# Reading a nanobody interface with a DUF306 protein

Our target is a DUF306 domain-containing protein from Alphaproteobacteria.

Here is its sequence: MRAALLLLALGTAAQAGPYPYDGLYRPDADWAEGWDCQSVGIDGGALAVRGGQFFGVENTCTLSNPTQIRDMDATLYDATCTGEGMTSTERLMLMRLPDGLAVIRDGSVAQLRRCD

And here is the nanobody we start from: EVQLVESGGGVVQPGGSLRLSCAASGFTISNYIMYWYRQAAGIERELIASIYSDGRTRYVDSVKGRFTISRDNSENTMYLQMNSLRAEDTGLYYCAKLRSGGRSLASSPDDALYWGQGTLVTVSS

Modelled complex:
């Protein structure tokens, strides 16, 4: 009986991929010690992952087309980023760290620490 | 197109005052920690003052009490008021801010910061 209702609900499963990295972050570096961990999108505030988006300093990336990396806690995304009057597309991988998150782009790695 | 343009440098006697300006364009100054650095000849750049987006300020000990960082958000401009100037304050003064985007979170100032061209301050008797 409930199996027929469950089958009808499955027709709505075409949403964006999972975003297991939601949270507030700050750069894991000595120069970032003064960050407040509250003001998202502001330098000295916080970085965030939420709602399928990565919020950097005056830069917001919409993440799509997730590719989970086999046997790693990492997901590669297509990223459409807008900031400082520019829009760009790139590949962006998020990888969980014990106390934070690695943000990996072609040619760079940023190590972040969780705010909580 | 991000730009930082420093001005207000010049020649002044010890004990004198100068006010430096950093005119910013291409970004919103109040969304960034803004920095003043200085560089004496043959020495690497030295951070001297910073102002946070919330208005908090920080200074190195050598300028504390003599220099005041401030900004005018409506003019998108940062300032450095320098009082009681000394010969050791001579150098090229730069404003800087974090580069936008994830790559600007690199580990070194030269890779992480966007710099202006600098304005020269000379303190001599």
């Amino acid at each position: 009986m409930r199996a027929a209702l469950l089958l009808l609900a499955l027709g709505t499963a075409a949403q964006a991929g999972p975003y297991p990295y939601d949270g507030l972050y700050r750069p894991d570096a000595d120069w970032a010690e003064g960050w407040d961990c509250q003001s998202v999108g502001i330098d000295g505030g916080a970085l965030a992952v939420r709602g399928g988006q990565f919020f950097g300093v005056e830069n917001t990336c919409t993440l799509s087309n997730p590719t989970q990396i086999r046997d790693m806690d990492a997901t590669l995304y297509d990223a459409t980023c807008t900031g400082e009057g520019m829009t760009s597309t790139e590949r962006l991988m998020l990888m969980r760290l014990p106390d934070g998150l690695a943000v990996i782009r072609d040619g760079s790695v940023a190590q972040l620490r969780r705010c909580d | 197109e991000v730009q930082l343009v420093e001005s207000g440098g010049g020649v002044v006697q010890p004990g004198g005052s100068l006010r430096l300006s950093c005119a910013a364009s291409g970004f919103t100054i109040s969304n960034y920690i803004m920095y003043w650095y200085r560089q004496a000849a043959g020495i690497e750049r030295e951070l001297i003052a910073s102002i946070y987006s919330d208005g908090r300020t920080r200074y190195v000990d050598s300028v504390k009490g003599r220099f005041t960082i401030s900004r005018d958000n409506s003019e998108n401009t940062m300032y450095l008021q320098m009082n009681s100037l000394r010969a050791e304050d001579t150098g090229l003064y730069y404003c800087a801010k974090l580069r936008s985007g994830g790559r600007s979170l690199a580990s070194s100032p030269d890779d992480a910061l966007y710099w202006g061209q600098g304005t020269l301050v000379t303190v001599s008797s």

Every structure and binding outcome that follows is a computational estimate, and none has been measured.

## CDR3 and the target's loops

We begin in the binder's CDR3 with Ala112Arg, numbering straight along each chain rather than by an antibody scheme. This mutant's predicted affinity rises far above that of the starting design. Alanine has no lasting contact with the target, whereas arginine lies against the target's Trp31. A long, positively charged side chain is a good partner for an aromatic ring, which may explain the gain.

The rest of the binder adjusts too. Ser100 moves its hydrogen bond from the backbone of target Val57 to Glu84, Gly101 forms a backbone hydrogen bond with Val57, and Ser104 settles against that valine. Phe27 leaves target Glu84, and Lys97 loses its salt bridge to it. We carry Arg112 forward.

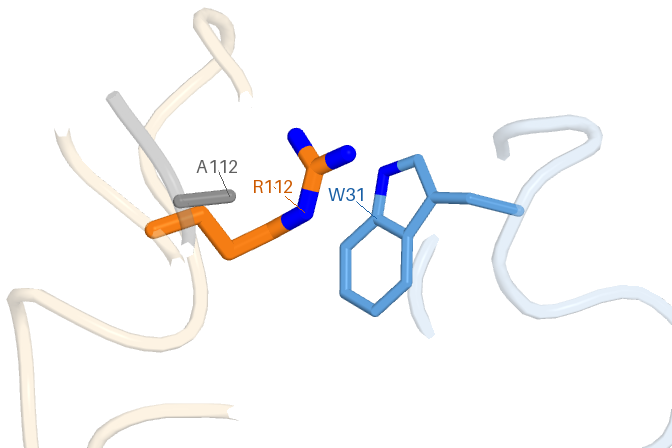
Ala112Arg beside target Trp31, with the old side chain in gray, the new one in orange and the target in blue. Dashes in these pictures mark polar contacts in a single prediction; the discussion ignores those that don't recur across predictions.

Next in CDR3 is Ser100Lys, and the result is predicted to be a far looser binder than the best design so far. Serine hydrogen-bonds to target Glu84, so you might expect lysine to make a salt bridge there. Yet the mutant cannot be placed reliably on the target, leaving us no new contacts to read. Perhaps lysine is simply too long for the space. We keep serine.

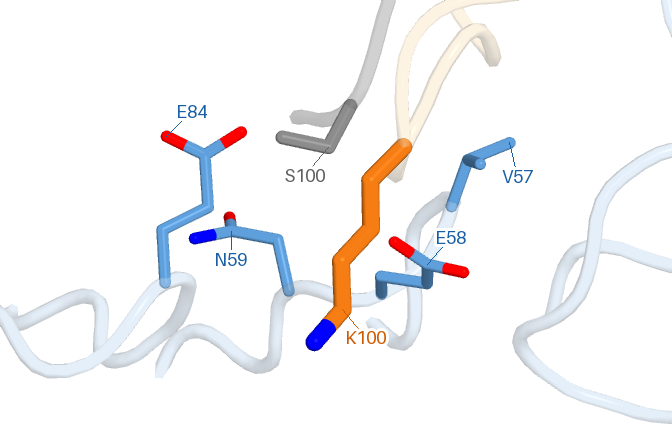
Ser100Lys laid onto the earlier design's pose, with target Val57, Glu58, Asn59 and Glu84.

For the Arg112Ile mutant, computed binding deteriorates sharply. Arginine rests on target Trp31, but with isoleucine no trustworthy bound arrangement emerges. We can only infer that a short, branched, uncharged side chain is a poor substitute beside that ring. Arginine stays.

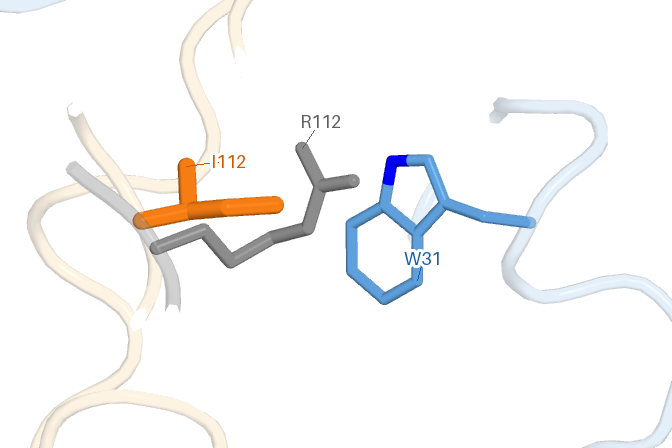
Arg112Ile and the target's Trp31.

## CDR3 and the target's strands

Per the model, Gly102Leu boosts affinity for the target. The glycine in CDR3 only grazes target Arg105. Leucine reaches across the target's strands to Phe54, Cys61, Glu90, Leu92 and Arg105, and its backbone hydrogen-bonds to that arginine.

Notice that phenylalanine, cysteine and leucine offer a nonpolar surface, as can the carbon stems of the charged residues. The likely benefit comes from covering a patch that glycine leaves bare. Elsewhere, the binder's framework Leu47 comes into contact with target Trp31. Leu102 joins Arg112 in the best design so far.

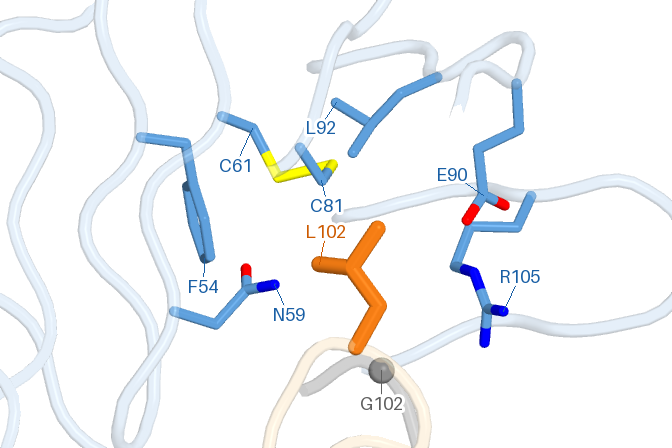
Gly102Leu among target Phe54, Asn59, Cys61, Cys81, Glu90, Leu92 and Arg105.

## Around target Asp43, Val57 and Trp31

Over in CDR1, the Ile33His mutant's predicted affinity sinks below that of the best design so far. Isoleucine sits against target Asp43 and Gly44, with a hydrogen bond from its backbone to Asp43. Histidine still touches both residues, but the bond disappears, and the binder's neighbouring Tyr32 also loses touch with Asp43. This suggests that the more polar side chain changes how the loop sits. We retain isoleucine.

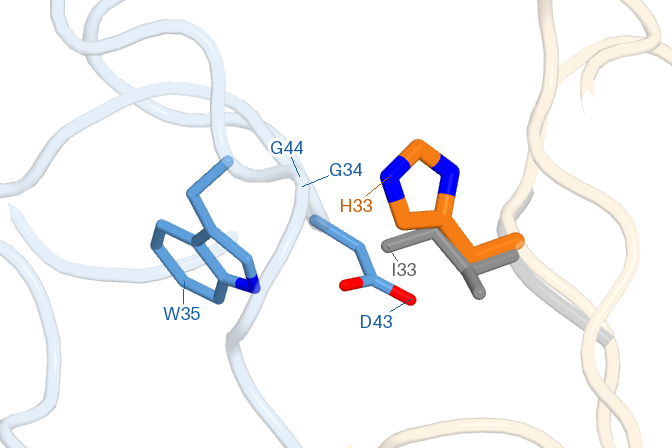
Ile33His with target Gly34, Trp35, Asp43 and Gly44.

Back in CDR3 we evaluate Ser104Val, and the model gives us a far looser binder. Serine and valine both lie against target Val57, so the contacts do not explain the drop. Valine's branched shape might crowd the site or strain the loop, but that is conjecture. Serine remains.

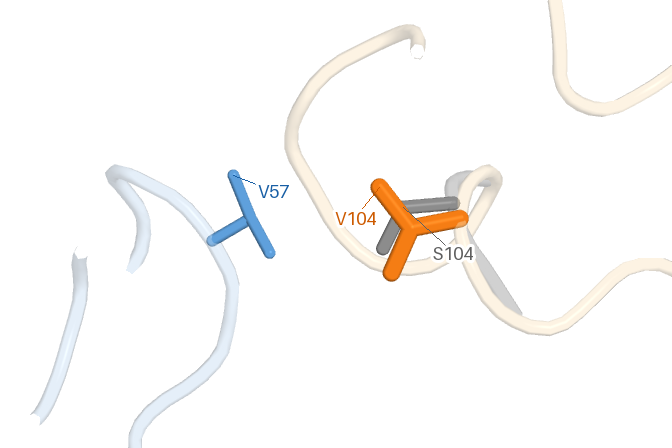
Ser104Val next to the target's Val57.

For the Arg112Trp mutant, binding is expected to weaken. Where arginine touches only target Trp31, tryptophan also spreads over the target's Pro27, Leu47, Ala110 and Leu112. Binder Tyr35 gains contact with Trp31, and binder Leu98 with target Trp35 and Val57.

But look at what the binder gives up. Tyr32 leaves target Glu58, Arg56 loses its hydrogen bond to the backbone of target Gly34, and Arg58 leaves target Glu33. The bulky ring seems to win local contact at the expense of CDR1 and CDR2, and it also removes a positive charge. We stay with arginine.

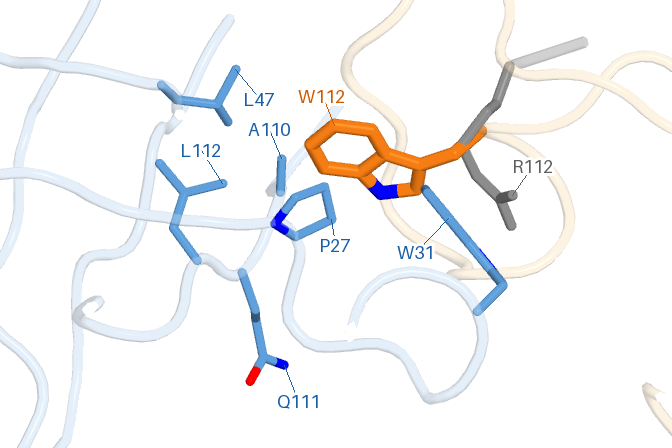
Arg112Trp with the target's Pro27, Trp31, Leu47, Ala110, Gln111 and Leu112.

Arg112Ile now returns with Leu102 in place, and per the model it greatly lowers affinity. This time we can see isoleucine touching target Trp31, as arginine does, while binder Ser104 loses contact with target Val57. Merely reaching the tryptophan is apparently not enough. Arginine has outranked alanine, isoleucine and tryptophan, which would fit a cation–π interaction with the ring or an attraction to this acidic target loop. It keeps its place.

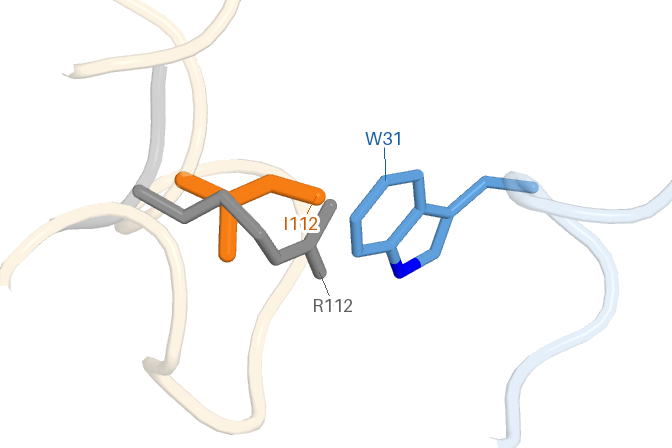
Arg112Ile shown with target Trp31.

The Ile33Phe mutant's predicted affinity stays about level with the best design so far. Phenylalanine keeps the contact with target Gly44 and trades packing against Asp43 for Gly34 and Trp35. Unlike histidine, it preserves the backbone hydrogen bond to Asp43. So a ring can fit at this CDR1 position, and what seems to matter is a hydrophobic side chain that leaves that bond intact. With no clear gain, we keep isoleucine.

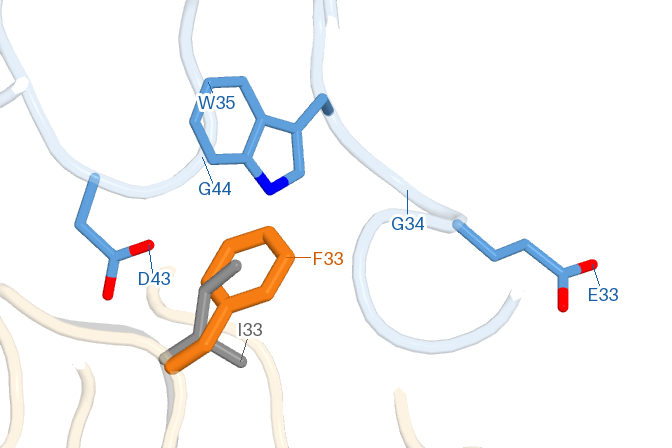
Ile33Phe with target Glu33, Gly34, Trp35, Asp43 and Gly44.

## Along CDR3

Now we evaluate Leu105Met, and the mutant is modelled as about as tight a binder as the best design so far. Leucine here rests against target Phe54. The longer, more flexible methionine also reaches the target's Leu47, Val103, Ala110 and Leu112, and binder Ser100 gains a hydrogen bond to target Glu58. Either side chain suits these nonpolar strands, and the cost of ordering methionine may offset its wider reach. Leucine stays.

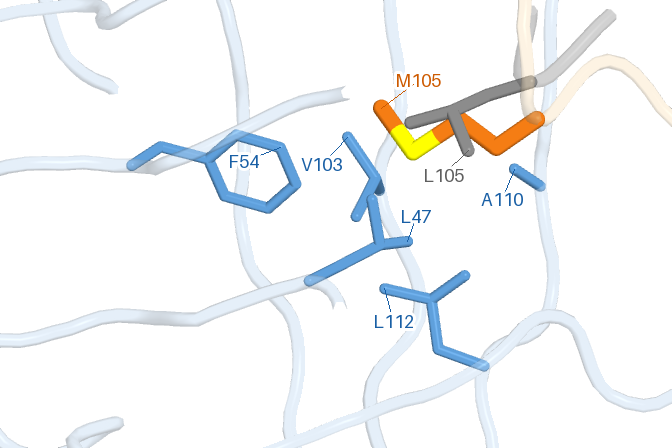
Leu105Met among the target's Leu47, Phe54, Val103, Ala110 and Leu112.

For the Leu113Phe mutant, predicted binding improves. Leucine makes no consistent contact with the target, but phenylalanine joins its neighbour Arg112 against target Trp31. Other binder residues gain contacts as well: Tyr35 with Trp31, framework Leu47 with target Asp30, and Leu102 with target Cys81.

Aromatic rings pack well together, and a plausible reading is that phenylalanine helps enclose the tryptophan while the surrounding interface settles closer. We carry Phe113 forward with Leu102 and Arg112.

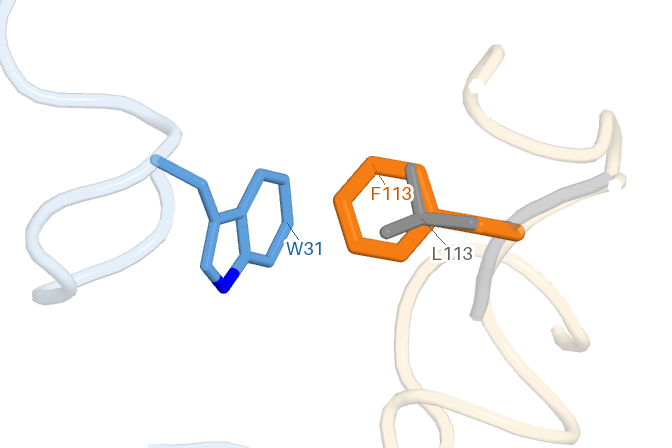
Leu113Phe beside the target's Trp31.

Per the model, Ser100Ala leaves affinity essentially unaltered. Removing the hydroxyl removes the hydrogen bond to target Glu84, and alanine only brushes Val57, Glu58 and Glu84. That bond apparently adds little, perhaps because water can take over. Set beside the lysine result, this suggests that small size matters more here than hydrogen bonding. We keep serine.

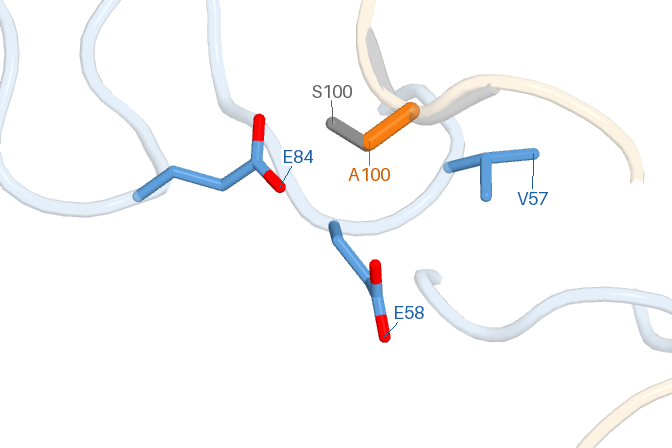
Ser100Ala with target Val57, Glu58 and Glu84.

## The target's Trp31 loop and Arg105

Turning to CDR2, the Arg58Asn mutant's computed affinity stays roughly level with the best design so far. Arginine forms a salt bridge with target Glu33, while the shorter, neutral asparagine has no stable contact. Salt bridges often barely repay the cost of taking charges out of water, and that may be so here. The substitution is not carried forward.

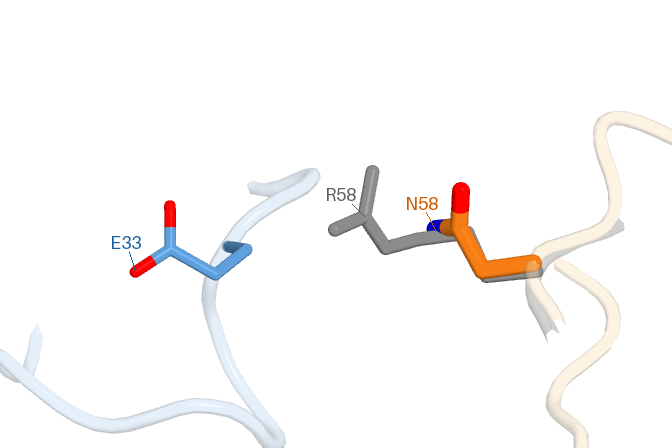
Arg58Asn and the target's Glu33.

In CDR1 we evaluate Tyr35Phe, and the resulting binder is predicted to hold about as tightly. Tyrosine lies against target Trp31 and hydrogen-bonds to its backbone. Phenylalanine loses the bond but keeps the ring contact, so the hydroxyl looks dispensable. Tyrosine remains in the design.

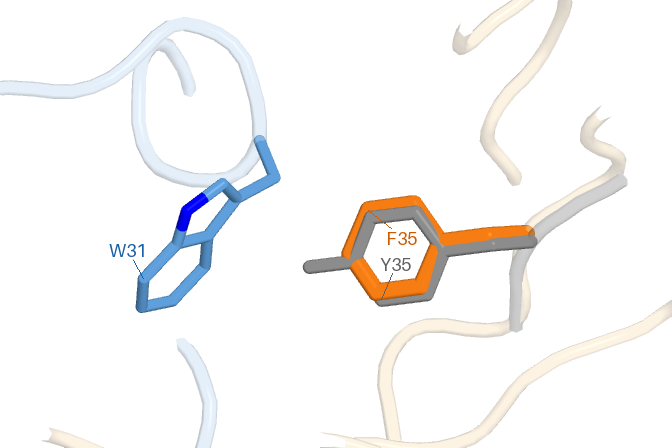
Tyr35Phe next to target Trp31.

For the Arg58Lys mutant, modelled binding is much the same as before. Lysine preserves the positive charge, yet it only skims target Glu33 and Gly34 and does not reproduce the salt bridge. This agrees with the asparagine mutant, in that little seems to depend on the pairing with Glu33. We leave arginine in place.

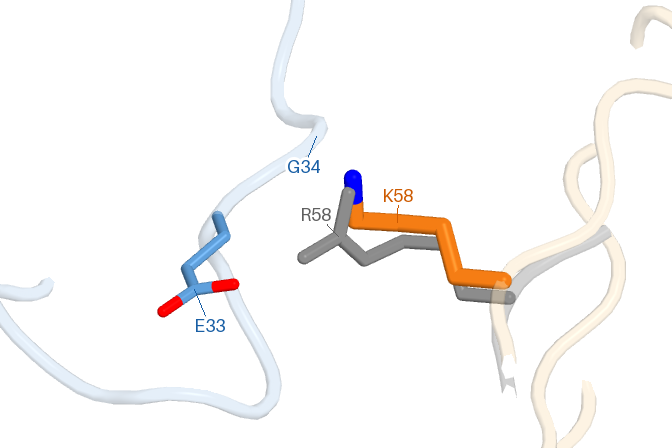
Arg58Lys with target Glu33 and Gly34.

Per the model, Arg103Ser does not appreciably alter affinity. This CDR3 arginine makes only glancing contact with target Arg105, and so does serine. You might expect a benefit from removing a positive charge near another, but presumably the two interact too little for it to matter. The design keeps Arg103.

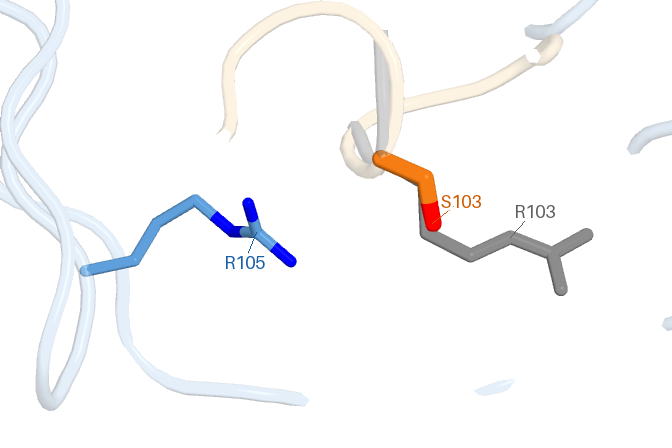
Arg103Ser near the target's Arg105.

The Tyr52Ile mutant's predicted affinity stays about level with the best design so far. In CDR2, tyrosine rests on target Gly34 and hydrogen-bonds to its backbone, whereas isoleucine scarcely reaches it. Binder Arg56 also loses its hydrogen bond to Gly34, and Arg58 its salt bridge with target Glu33. That all this can go without a clear penalty suggests that CDR2 plays a supporting role. We retain tyrosine.

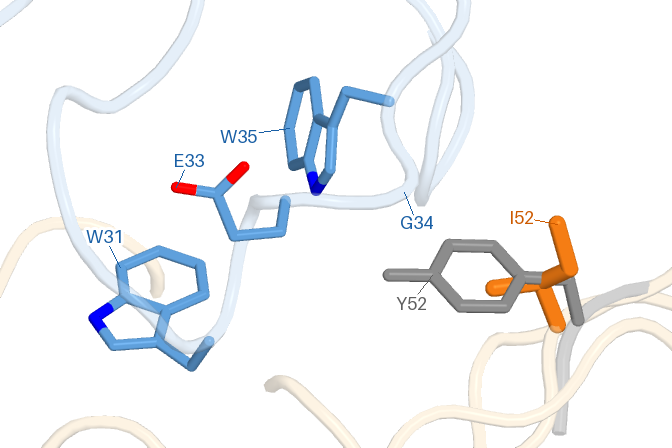
Tyr52Ile with target Trp31, Glu33, Gly34 and Trp35.

## The whole interface

The best design of the series is Gly102Leu + Ala112Arg + Leu113Phe. It is predicted to bind far better than the start, and its interface is modelled with confidence.

Here is its sequence: EVQLVESGGGVVQPGGSLRLSCAASGFTISNYIMYWYRQAAGIERELIASIYSDGRTRYVDSVKGRFTISRDNSENTMYLQMNSLRAEDTGLYYCAKLRSGLRSLASSPDDRFYWGQGTLVTVSS

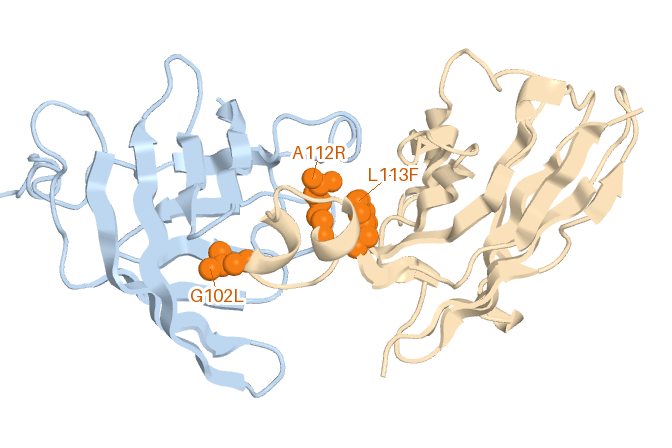
The whole final complex, with the target in pale blue, the binder in pale orange and the side chains changed by Gly102Leu + Ala112Arg + Leu113Phe as orange spheres.

So what does this target want from a binder? The predictions favor surrounding its Trp31, with arginine at binder position 112 and an aromatic ring at 113, alongside the binder's Tyr35, Leu47 and Leu98. They also favor covering the target's nonpolar strands, with leucine at binder position 102 and either leucine or methionine at 105.

Near target Val57 and Glu84, they favor small residues: serine or alanine at binder position 100 and serine at 104. Binder position 33 does best with a hydrophobic residue, isoleucine or phenylalanine, that preserves the backbone hydrogen bond to target Asp43. Positions 35, 52, 58 and 103 tolerate the individual substitutions we have seen.

The predictions steer us away from lysine at 100, valine at 104, histidine at 33, and alanine, isoleucine or tryptophan at 112. They favor new packing on Trp31 and the strands when the rest of the binder stays well seated, and a wider spread of contacts alone is no promise of tighter predicted binding.